# Reading an antibody interface with a DUF1918 protein

A leucine in a short loop of the target lies where the antibody's two variable domains meet. The target is a DUF1918 domain-containing protein from Actinomycetota, and the binder is an Fv made of VH and VL. Every structure and outcome here is a computed prediction, untested by experiment.

Target sequence: MLNNGIGAQPYAPEPMPKGTRVRVRNTLGSWAGGFEIVGVDHTGYRLRRVSDGVVLPMPIVATEVRKS

Starting design: VH: QVQLLESGGKLVKPGGSLRLSCAASGFTFSNYYMIWIRQAPGKGLEWISYIDPDGSRTIYADSLMGRFTISRDNAKNSLYLQMNSLRTEDTAVYYCARLNQYDDDSDVDPDYIDHWGQGTLVTVSS VL: DIVMTQSPLSLPVTPGEPASISCRSSQSLLDILLYYFLEWYLQKPGQSPQLLIYLASNRESGVPDRFSGSGSGTDFTLKISRVEAEDAGVYYCMQSAQAVMTFGGGTKVEIK

Computed backbone of the complex, before any changes:
């Protein structure tokens, strides 16, 4: 938690590991399950839909992903 | 057996108010998103509003212009629609409906309406 | 709001013959989770609507296998392989790809 004096940044949250089963927040604000983390980058989690193995084309922002 | 039973529909004069009720049974009501949908006589279906399981979030169709309020009482397994400033174009059968989604840890499909009530008729006329 | 356009508006069908109903949306119903948020409902005369197909192609439990849904993007189809008398009614498509849900105008299936 070292600051550079211009604007303190909190710790980056520790990402959930690859293989974690997760739910994703859908349009109505409910949570859809059946996903698995296959990667993570600065924009969010890269997810695979377990039912057919398709990897979603866009990462999902961490606030919209929750461990199952 | 999931059941949704609407009540309270009746003849009301323009400008009046009316509260509709929907009694739910056969499922854990407090876990489900609930919806009101209406159908004017001889017309198609129109979504009105939804409410989340604990009642903290509500969304309305813009066409209502703030005249309707959705609410729920989970202790009574009941959904409500308070309708104010009623107009003749509000004449319709009003349906209570359940989304397939609920707020727990299970894997479920994305949102869609899986059960409908039988409807209650509201007539707005002089 | 997403506009849903159904065709035909009326569909007279001889019992035992196939029927096909089209639904077109004003924008793609594919969400970021790769679901097509398109449902089909049947409203039989004097009844409330009932779910037939969800997420474009999945048959609801208890719905006969003569009903099938297909499509992608903006173009969706409900097919009935062999229409029976009990299939008469108004068929509606609906999208839930956005928080504001919208329905198609309906297709009235009549048994000749």
């Amino acid at each position: 938690m070292l600051n550079n004096g211009i604007g303190a940044q909190p710790y980056a949250p520790e990402p959930m590991p690859k293989g974690t089963r997760v739910r994703v927040r859908n349009t109505l604000g409910s949570w859809a399950g059946g996903f698995e983390i296959v990667g993570v980058d600065h924009t969010g989690y890269r997810l695979r839909r377990v039912s057919d193995g398709v990897v979603l084309p866009m990462p999902i922002v961490a606030t919209e992903v929750r461990k199952s | 057996q999931v059941q949704l039973l609407e009540s309270g529909g009746k003849l009301v004069k323009p400008g009046g108010s009316l509260r509709l009720s929907c009694a739910a049974s056969g499922f854990t009501f407090s876990n489900y998103y609930m919806i009101w949908i209406r159908q004017a006589p001889g017309k198609g279906l129109e979504w009105i509003s939804y409410i989340d399981p604990d009642g903290s979030r509500t969304i309305y169709a813009d066409s209502l212009m703030g005249r309707f309020t959705i609410s729920r009482d989970n202790a009574k397994n009941s959904l409500y629609l308070q309708m104010n400033s009623l107009r003749t174009e509000d004449t319709a059968v009003y349906y209570c409906a359940r989304l397939n989604q609920y707020d727990d840890d299970s894997d479920v499909d994305p949102d869609y309406i899986d059960h409908w009530g039988q409807g209650t008729l509201v007539t707005v006329s002089s | 709001d997403i506009v849903m356009t159904q065709s035909p508006l009326s569909l007279p069908v001889t019992p035992g013959e196939p029927a096909s109903i089209s639904c077109r949306s004003s924008q793609s119903l594919l969400d970021i989770l790769l679901y097509y948020f398109l449902e089909w409902y049947l409203q039989k005369p004097g009844q409330s609507p009932q779910l037939l197909i969800y997420l474009a192609s999945n048959r609801e439990s208890g719905v006969p296998d003569r009903f099938s849904g297909s499509g992608s993007g903006t173009d969706f189809t409900l097919k009935i392989s062999r229409v029976e008398a009990e299939d008469a009614g108004v068929y509606y498509c609906m999208q839930s790809a956005q928080a504001v849900m919208t329905f198609g105008g309906g297709t009235k299936v009549e048994i000749k």

Numbering runs sequentially along each chain. Binder residues carry a VH or VL prefix, and unprefixed residues belong to the target.

At the start, that leucine, L28, rests against VH Y50 and VH D111, with VH Y33 against nearby S30. CDR-L1 covers a patch that includes V24, F35, R49, L56, P57 and I60. Each round mutates the working design, the best so far, and is compared with it.

## Round 1

What happens with VH Y33->M + VH V108->M, in CDR-H1 and CDR-H3?

The ranking is about the same, and the working design stays. VH Y33 packs on S30 and hydrogen-bonds to the backbone of G29 and S30. Methionine cannot donate those bonds but lies against L28 and S30, perhaps in compensation. VH position 108 remains marginal, while hydrogen bonds from VH D104 to R23 and VH D107 to G34 disappear.

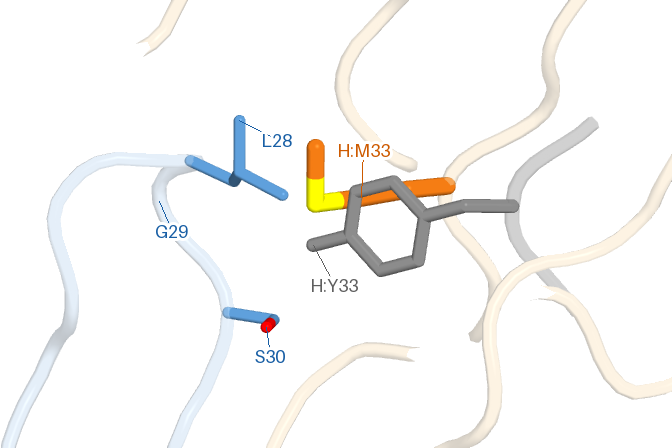
VH Y33->M is shown with the old side chain gray, the new one orange, and target L28, G29 and S30 blue. Here and below, any dashes link polar atoms that lie close in one sampled model; the text counts only contacts that most of the models share.

## Round 2

How does VH L99->D + VL Y35->D, in CDR-H3 and CDR-L1, fare?

It ranks worse and is dropped. VH L99 only grazes L28, whereas VL Y35 rests on R49. The variant cannot be placed reliably, so there is no evidence that aspartate pairs with that arginine. Burying charges may be costly, but either mutation could be responsible.

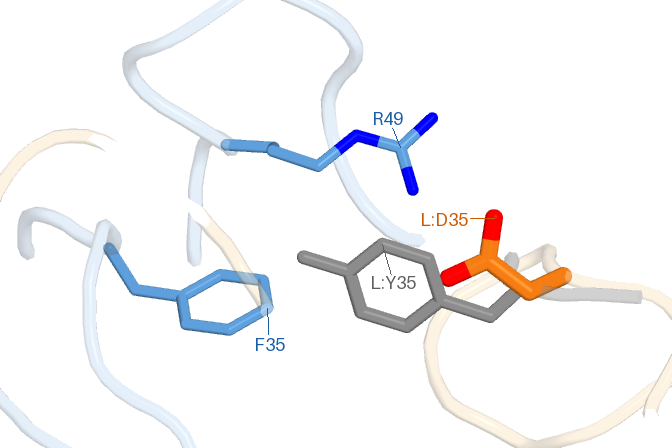
VL Y35->D is shown with target F35 and R49.

## Round 3

What do the CDR-L3 mutations VL S96->L + VL A97->L do?

The modelled interface improves, and both are carried forward. VL S96 has no stable contact, but its replacement packs against L28. VL position 97 keeps its backbone hydrogen bond to T27, while VH D107 loses its bond to G34. Extra nonpolar cover for L28 is a plausible explanation, although neither mutation is tested alone.

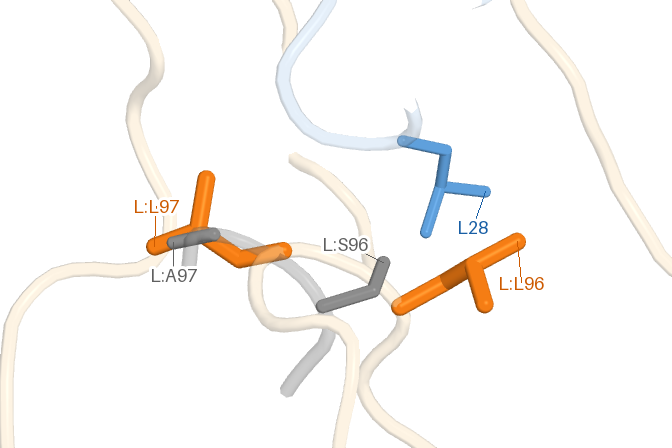
VL S96->L + VL A97->L is shown with target L28.

## Round 4

How does the calculation treat VH R57->F in CDR-H2?

It is disfavored, so arginine stays. In the working design, VH R57 only brushes L28, and the phenylalanine variant has no dependable pose. So light a contact does not explain the result, but an aromatic ring near a target leucine is evidently no automatic gain.

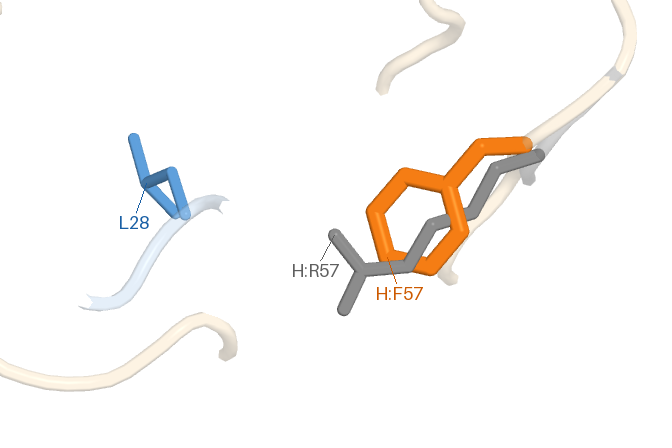
VH R57->F is shown near target L28, with the variant laid onto the earlier design's pose.

## Round 5

What follows from VL L34->T in CDR-L1?

By the model, the variant is less likely to bind, and it is set aside. VL L34 nestles against L56 and P57 while its backbone hydrogen-bonds to R49. With threonine, the pose is uncertain. A shorter, more polar side chain probably covers this nonpolar patch less well.

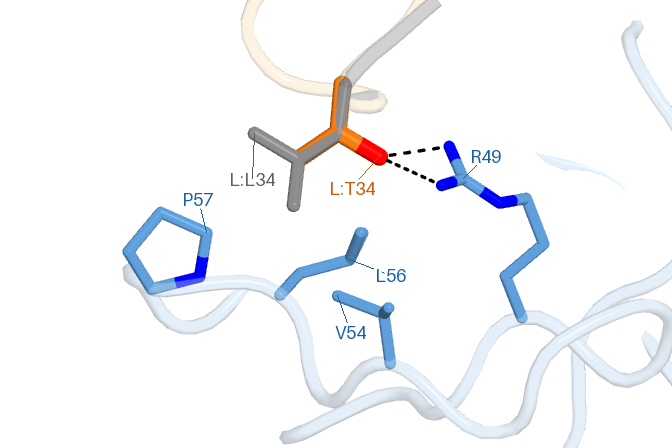
VL L34->T is shown with target R49, V54, L56 and P57.

## Round 6

Where does VH D104->N + VL A99->L, in CDR-H3 and CDR-L3, rank?

It comes out roughly level, and neither mutation is kept. VH position 104 skims R23 with or without its charge, and VL position 99 loses its faint touch on L28. The pose shifts, removing VH Y50's packing on L28 and VL L97's backbone bond to T27. Similar rankings can thus conceal different contacts.

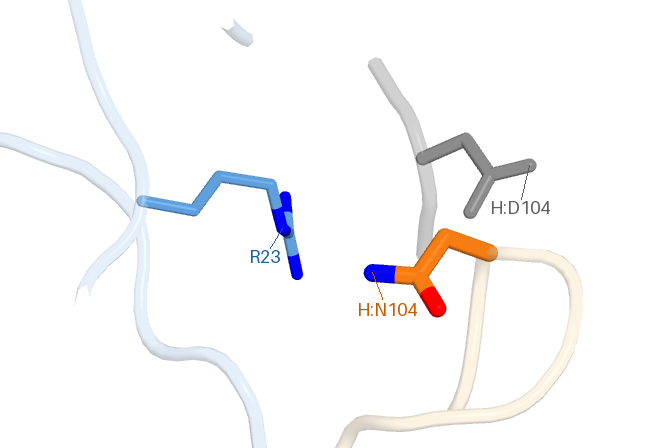
VH D104->N is shown near target R23, with the old binder laid onto the new pose.

## Round 7

What is the effect of VL Y35->L in CDR-L1?

The modelled interface deteriorates, and tyrosine is retained. VL Y35 now lies against both F35 and R49, whereas the leucine variant has no reliable placement. A flat ring suits both an aromatic neighbor and arginine's planar guanidinium group, so hydrophobicity alone seems insufficient here.

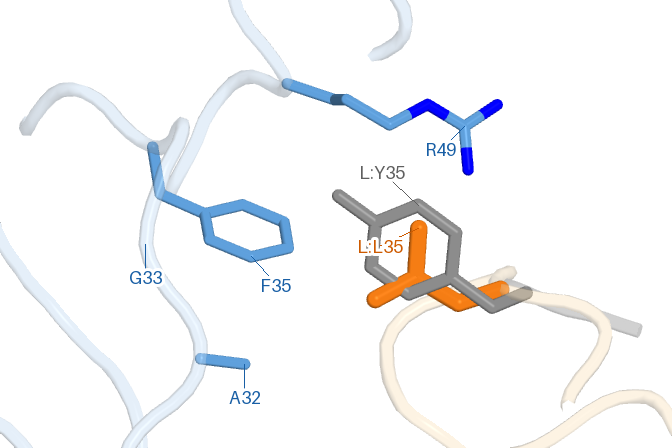
VL Y35->L is shown with target A32, G33, F35 and R49.

## Round 8

How does CDR-L1 respond to VL L34->F + VL Y35->N?

The variant ranks far worse and is discarded. The original pair spans L56, P57, F35 and R49, and no trustworthy pose emerges for the replacements. Phenylalanine may fit the leucine's space poorly, and asparagine lacks tyrosine's broad face, but their effects cannot be separated.

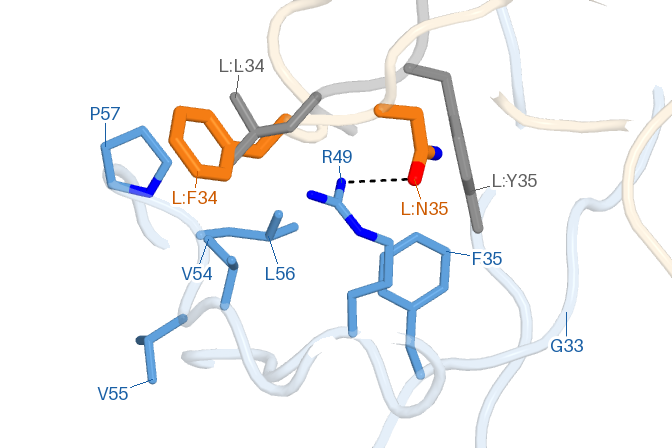
VL L34->F + VL Y35->N is shown with target G33, F35, R49, V54, V55, L56 and P57.

## Round 9

What comes of VL I32->R, also in CDR-L1?

The calculation favors it, and it enters the working design. Isoleucine simply packs against I60. Arginine preserves that contact while adding a hydrogen bond to the R25 backbone and a salt bridge with E64. Its hydrocarbon stem and charged tip appear to suit a spot where nonpolar surface adjoins an acid.

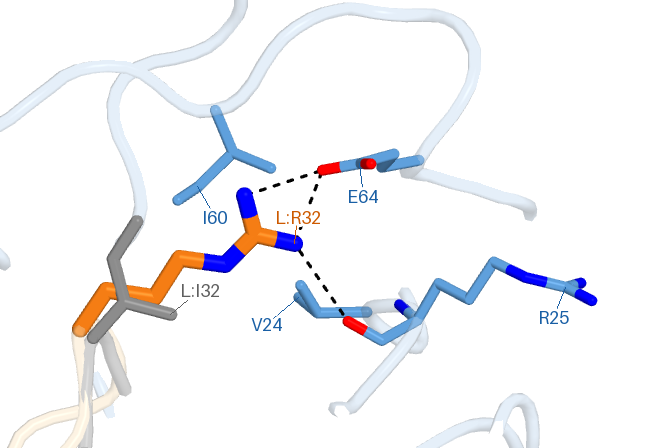
VL I32->R is shown with target V24, R25, I60 and E64.

## Round 10

How does VH Q101->N + VL L97->R, in CDR-H3 and CDR-L3, compare?

It ranks better, so both mutations stay. Neither amide at VH position 101 holds a steady target contact in this comparison. VL position 97 still bonds to T27 through its backbone, which needs no particular side chain. The contacts explain neither the gain nor which mutation supplies it.

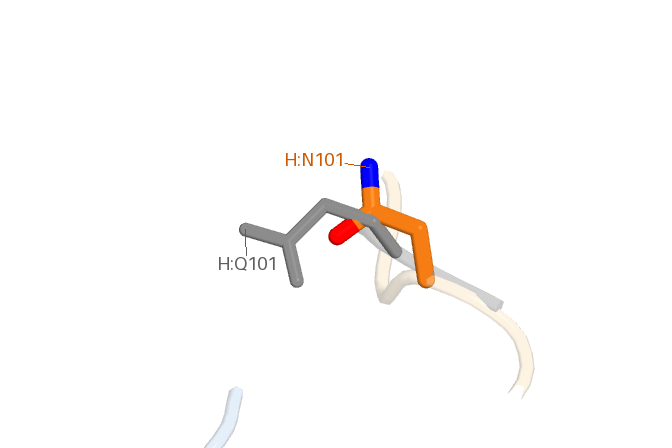
VH Q101->N is shown, with no target residue close enough to draw.

## Round 11

What does VH V108->E in CDR-H3 do to the prediction?

The ranking hardly moves, and valine remains. Both side chains merely graze G33, although VH D107 gains packing against G34. This position probably lies exposed enough to accept either a nonpolar or a charged residue.

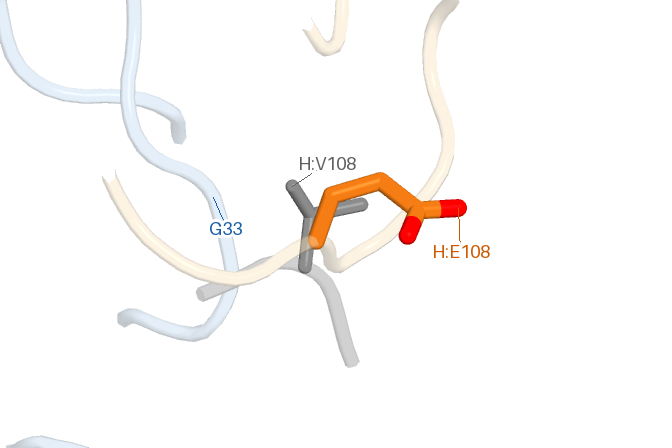
VH V108->E is shown with target G33.

## Round 12

How does VH Y102->D, in the same loop, turn out?

The design is more likely to bind, by the model, and the mutation is adopted. Neither residue contacts the target consistently here, and VL M101 loses its packing on L28, so direct contacts do not account for the gain. Added negative charge might suit the target's R21 and R23, but that is conjecture.

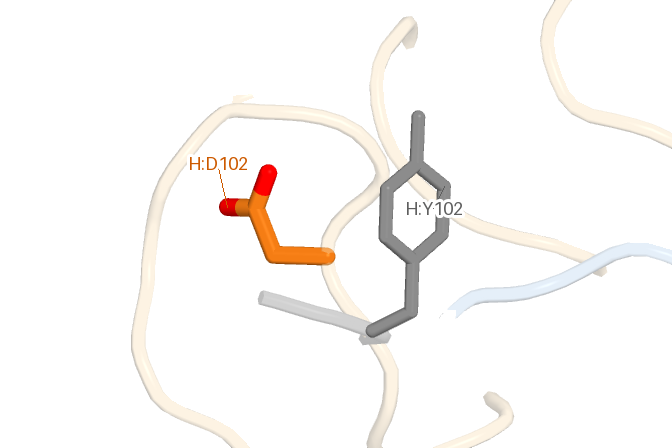
VH Y102->D is shown with the old binder laid onto the new pose and no target residue close enough to draw.

## Round 13

What results from VL F37->Y in CDR-L1?

The calculation has no clear preference, so the working design is unchanged. Either ring only just reaches N26. The added hydroxyl finds no hydrogen-bond partner on the target, which may be why it matters so little.

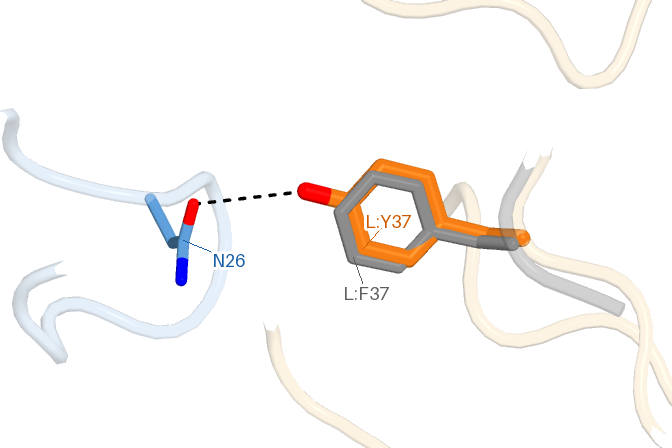
VL F37->Y is shown with target N26.

## Round 14

Where does VL R32->Y leave the design?

It is far less likely to bind, by the model, and arginine stays in CDR-L1. Tyrosine keeps the R25 backbone hydrogen bond and the I60 packing but cannot form the E64 salt bridge. Isoleucine also lacks that bridge and ranks below arginine, which points to charge, though the ring's bulk may add to the penalty.

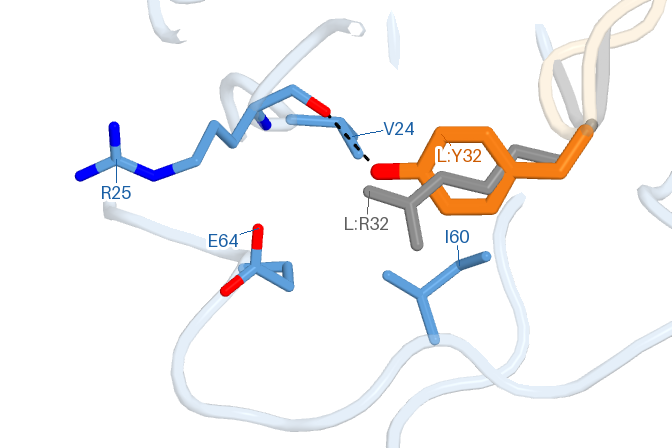
VL R32->Y is shown with target V24, R25, I60 and E64.

## Round 15

What does the model make of VL Y35->Q in CDR-L1?

The modelled interface deteriorates sharply, and the mutation is rejected. Tyrosine's packing on F35 and R49 gives way to glancing contacts with N26, A32 and R49. CDR-H3 also loosens: VH N101 loses the contacts it now has with S30 and W31, and VH P110 leaves A32. Every variant lacking this tyrosine ranks lower, suggesting that its ring steadies the wider interface.

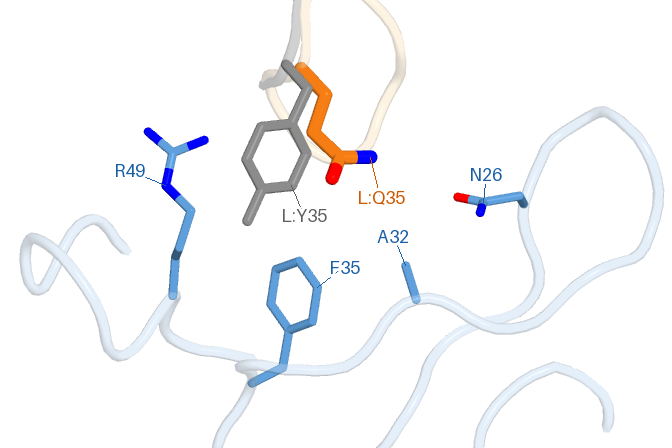
VL Y35->Q is shown with target N26, A32, F35 and R49.

## Round 16

How does VH Y33->F + VL F37->Q + VL M101->L, across CDR-H1, CDR-L1 and CDR-L3, fare?

The combination is favored by the calculation and is kept. Without its hydroxyl, VH position 33 gives up hydrogen bonds to the backbone of L28, G29 and S30, and its packing moves from L28 and S30 to G29 and S30. VL position 37 loses its slight touch on N26, while VL position 101 still brushes L28.

Elsewhere, VH D109 gains packing on A32, and VH R57 approaches the like-charged R25. VH N101 loses its S30 and W31 contacts, and VH V108 its backbone bond to G33. These mixed changes offer no clear explanation, and no single mutation can take the credit.

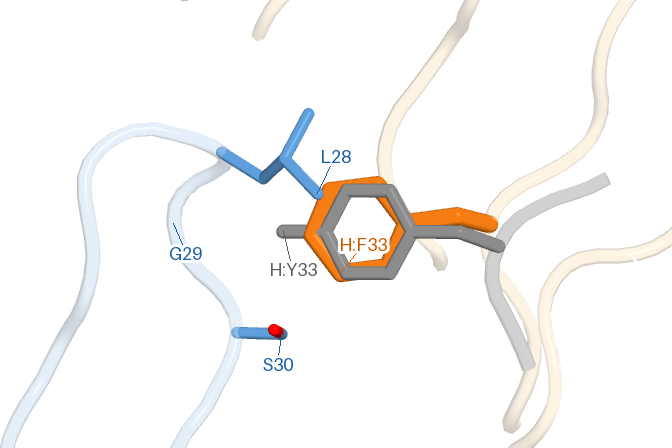
VH Y33->F is shown with target L28, G29 and S30.

## The final design

The design from round 16 is the best overall and ranks far better than the start. Its net changes are VH Y33->F + VH Q101->N + VH Y102->D + VL I32->R + VL F37->Q + VL S96->L + VL A97->R + VL M101->L.

Final sequences: VH: QVQLLESGGKLVKPGGSLRLSCAASGFTFSNYFMIWIRQAPGKGLEWISYIDPDGSRTIYADSLMGRFTISRDNAKNSLYLQMNSLRTEDTAVYYCARLNNDDDDSDVDPDYIDHWGQGTLVTVSS VL: DIVMTQSPLSLPVTPGEPASISCRSSQSLLDRLLYYQLEWYLQKPGQSPQLLIYLASNRESGVPDRFSGSGSGTDFTLKISRVEAEDAGVYYCMQLRQAVLTFGGGTKVEIK

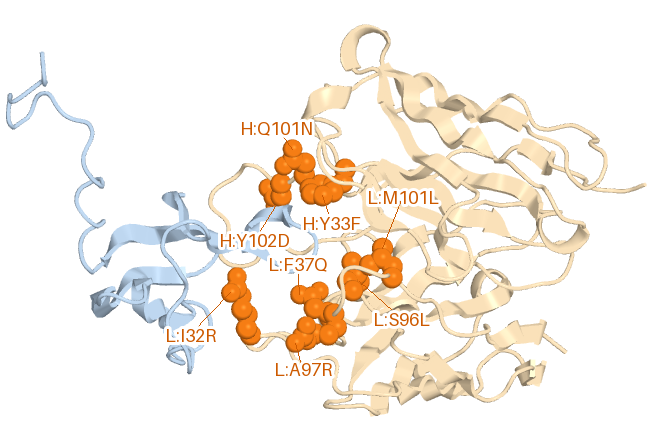
The whole final complex is shown with the target pale blue, the binder pale orange, and side chains that differ from the start as orange spheres.

## What this target wants from a binder

The clearest predicted preferences lie in CDR-L1. The calculation favors arginine at VL position 32 to reach R25, I60 and E64, leucine at VL position 34 against L56 and P57, and tyrosine at VL position 35 against F35 and R49. VL L33, never mutated, adds nonpolar packing on V24 and F35, and its backbone joins that of VL L34 in bonding to R49.

In the confidently predicted final interface, VH surrounds the L28 loop. The rings of VH F33 and VH Y50 cover L28 through S30, VH R57 bonds to the loop's backbone, and VH D111 bonds to N26 and S30. An acidic CDR-H3 meets R23 through a salt bridge from VH D109 and the backbones of VH D102 and VH D103. Most of these VH roles rest on the modelled structure rather than on isolated mutations.

The predictions argue against removing the positive charge at VL position 32, putting threonine at VL position 34 or phenylalanine at VH position 57, and trading the ring of VL Y35 for an aliphatic or smaller polar side chain.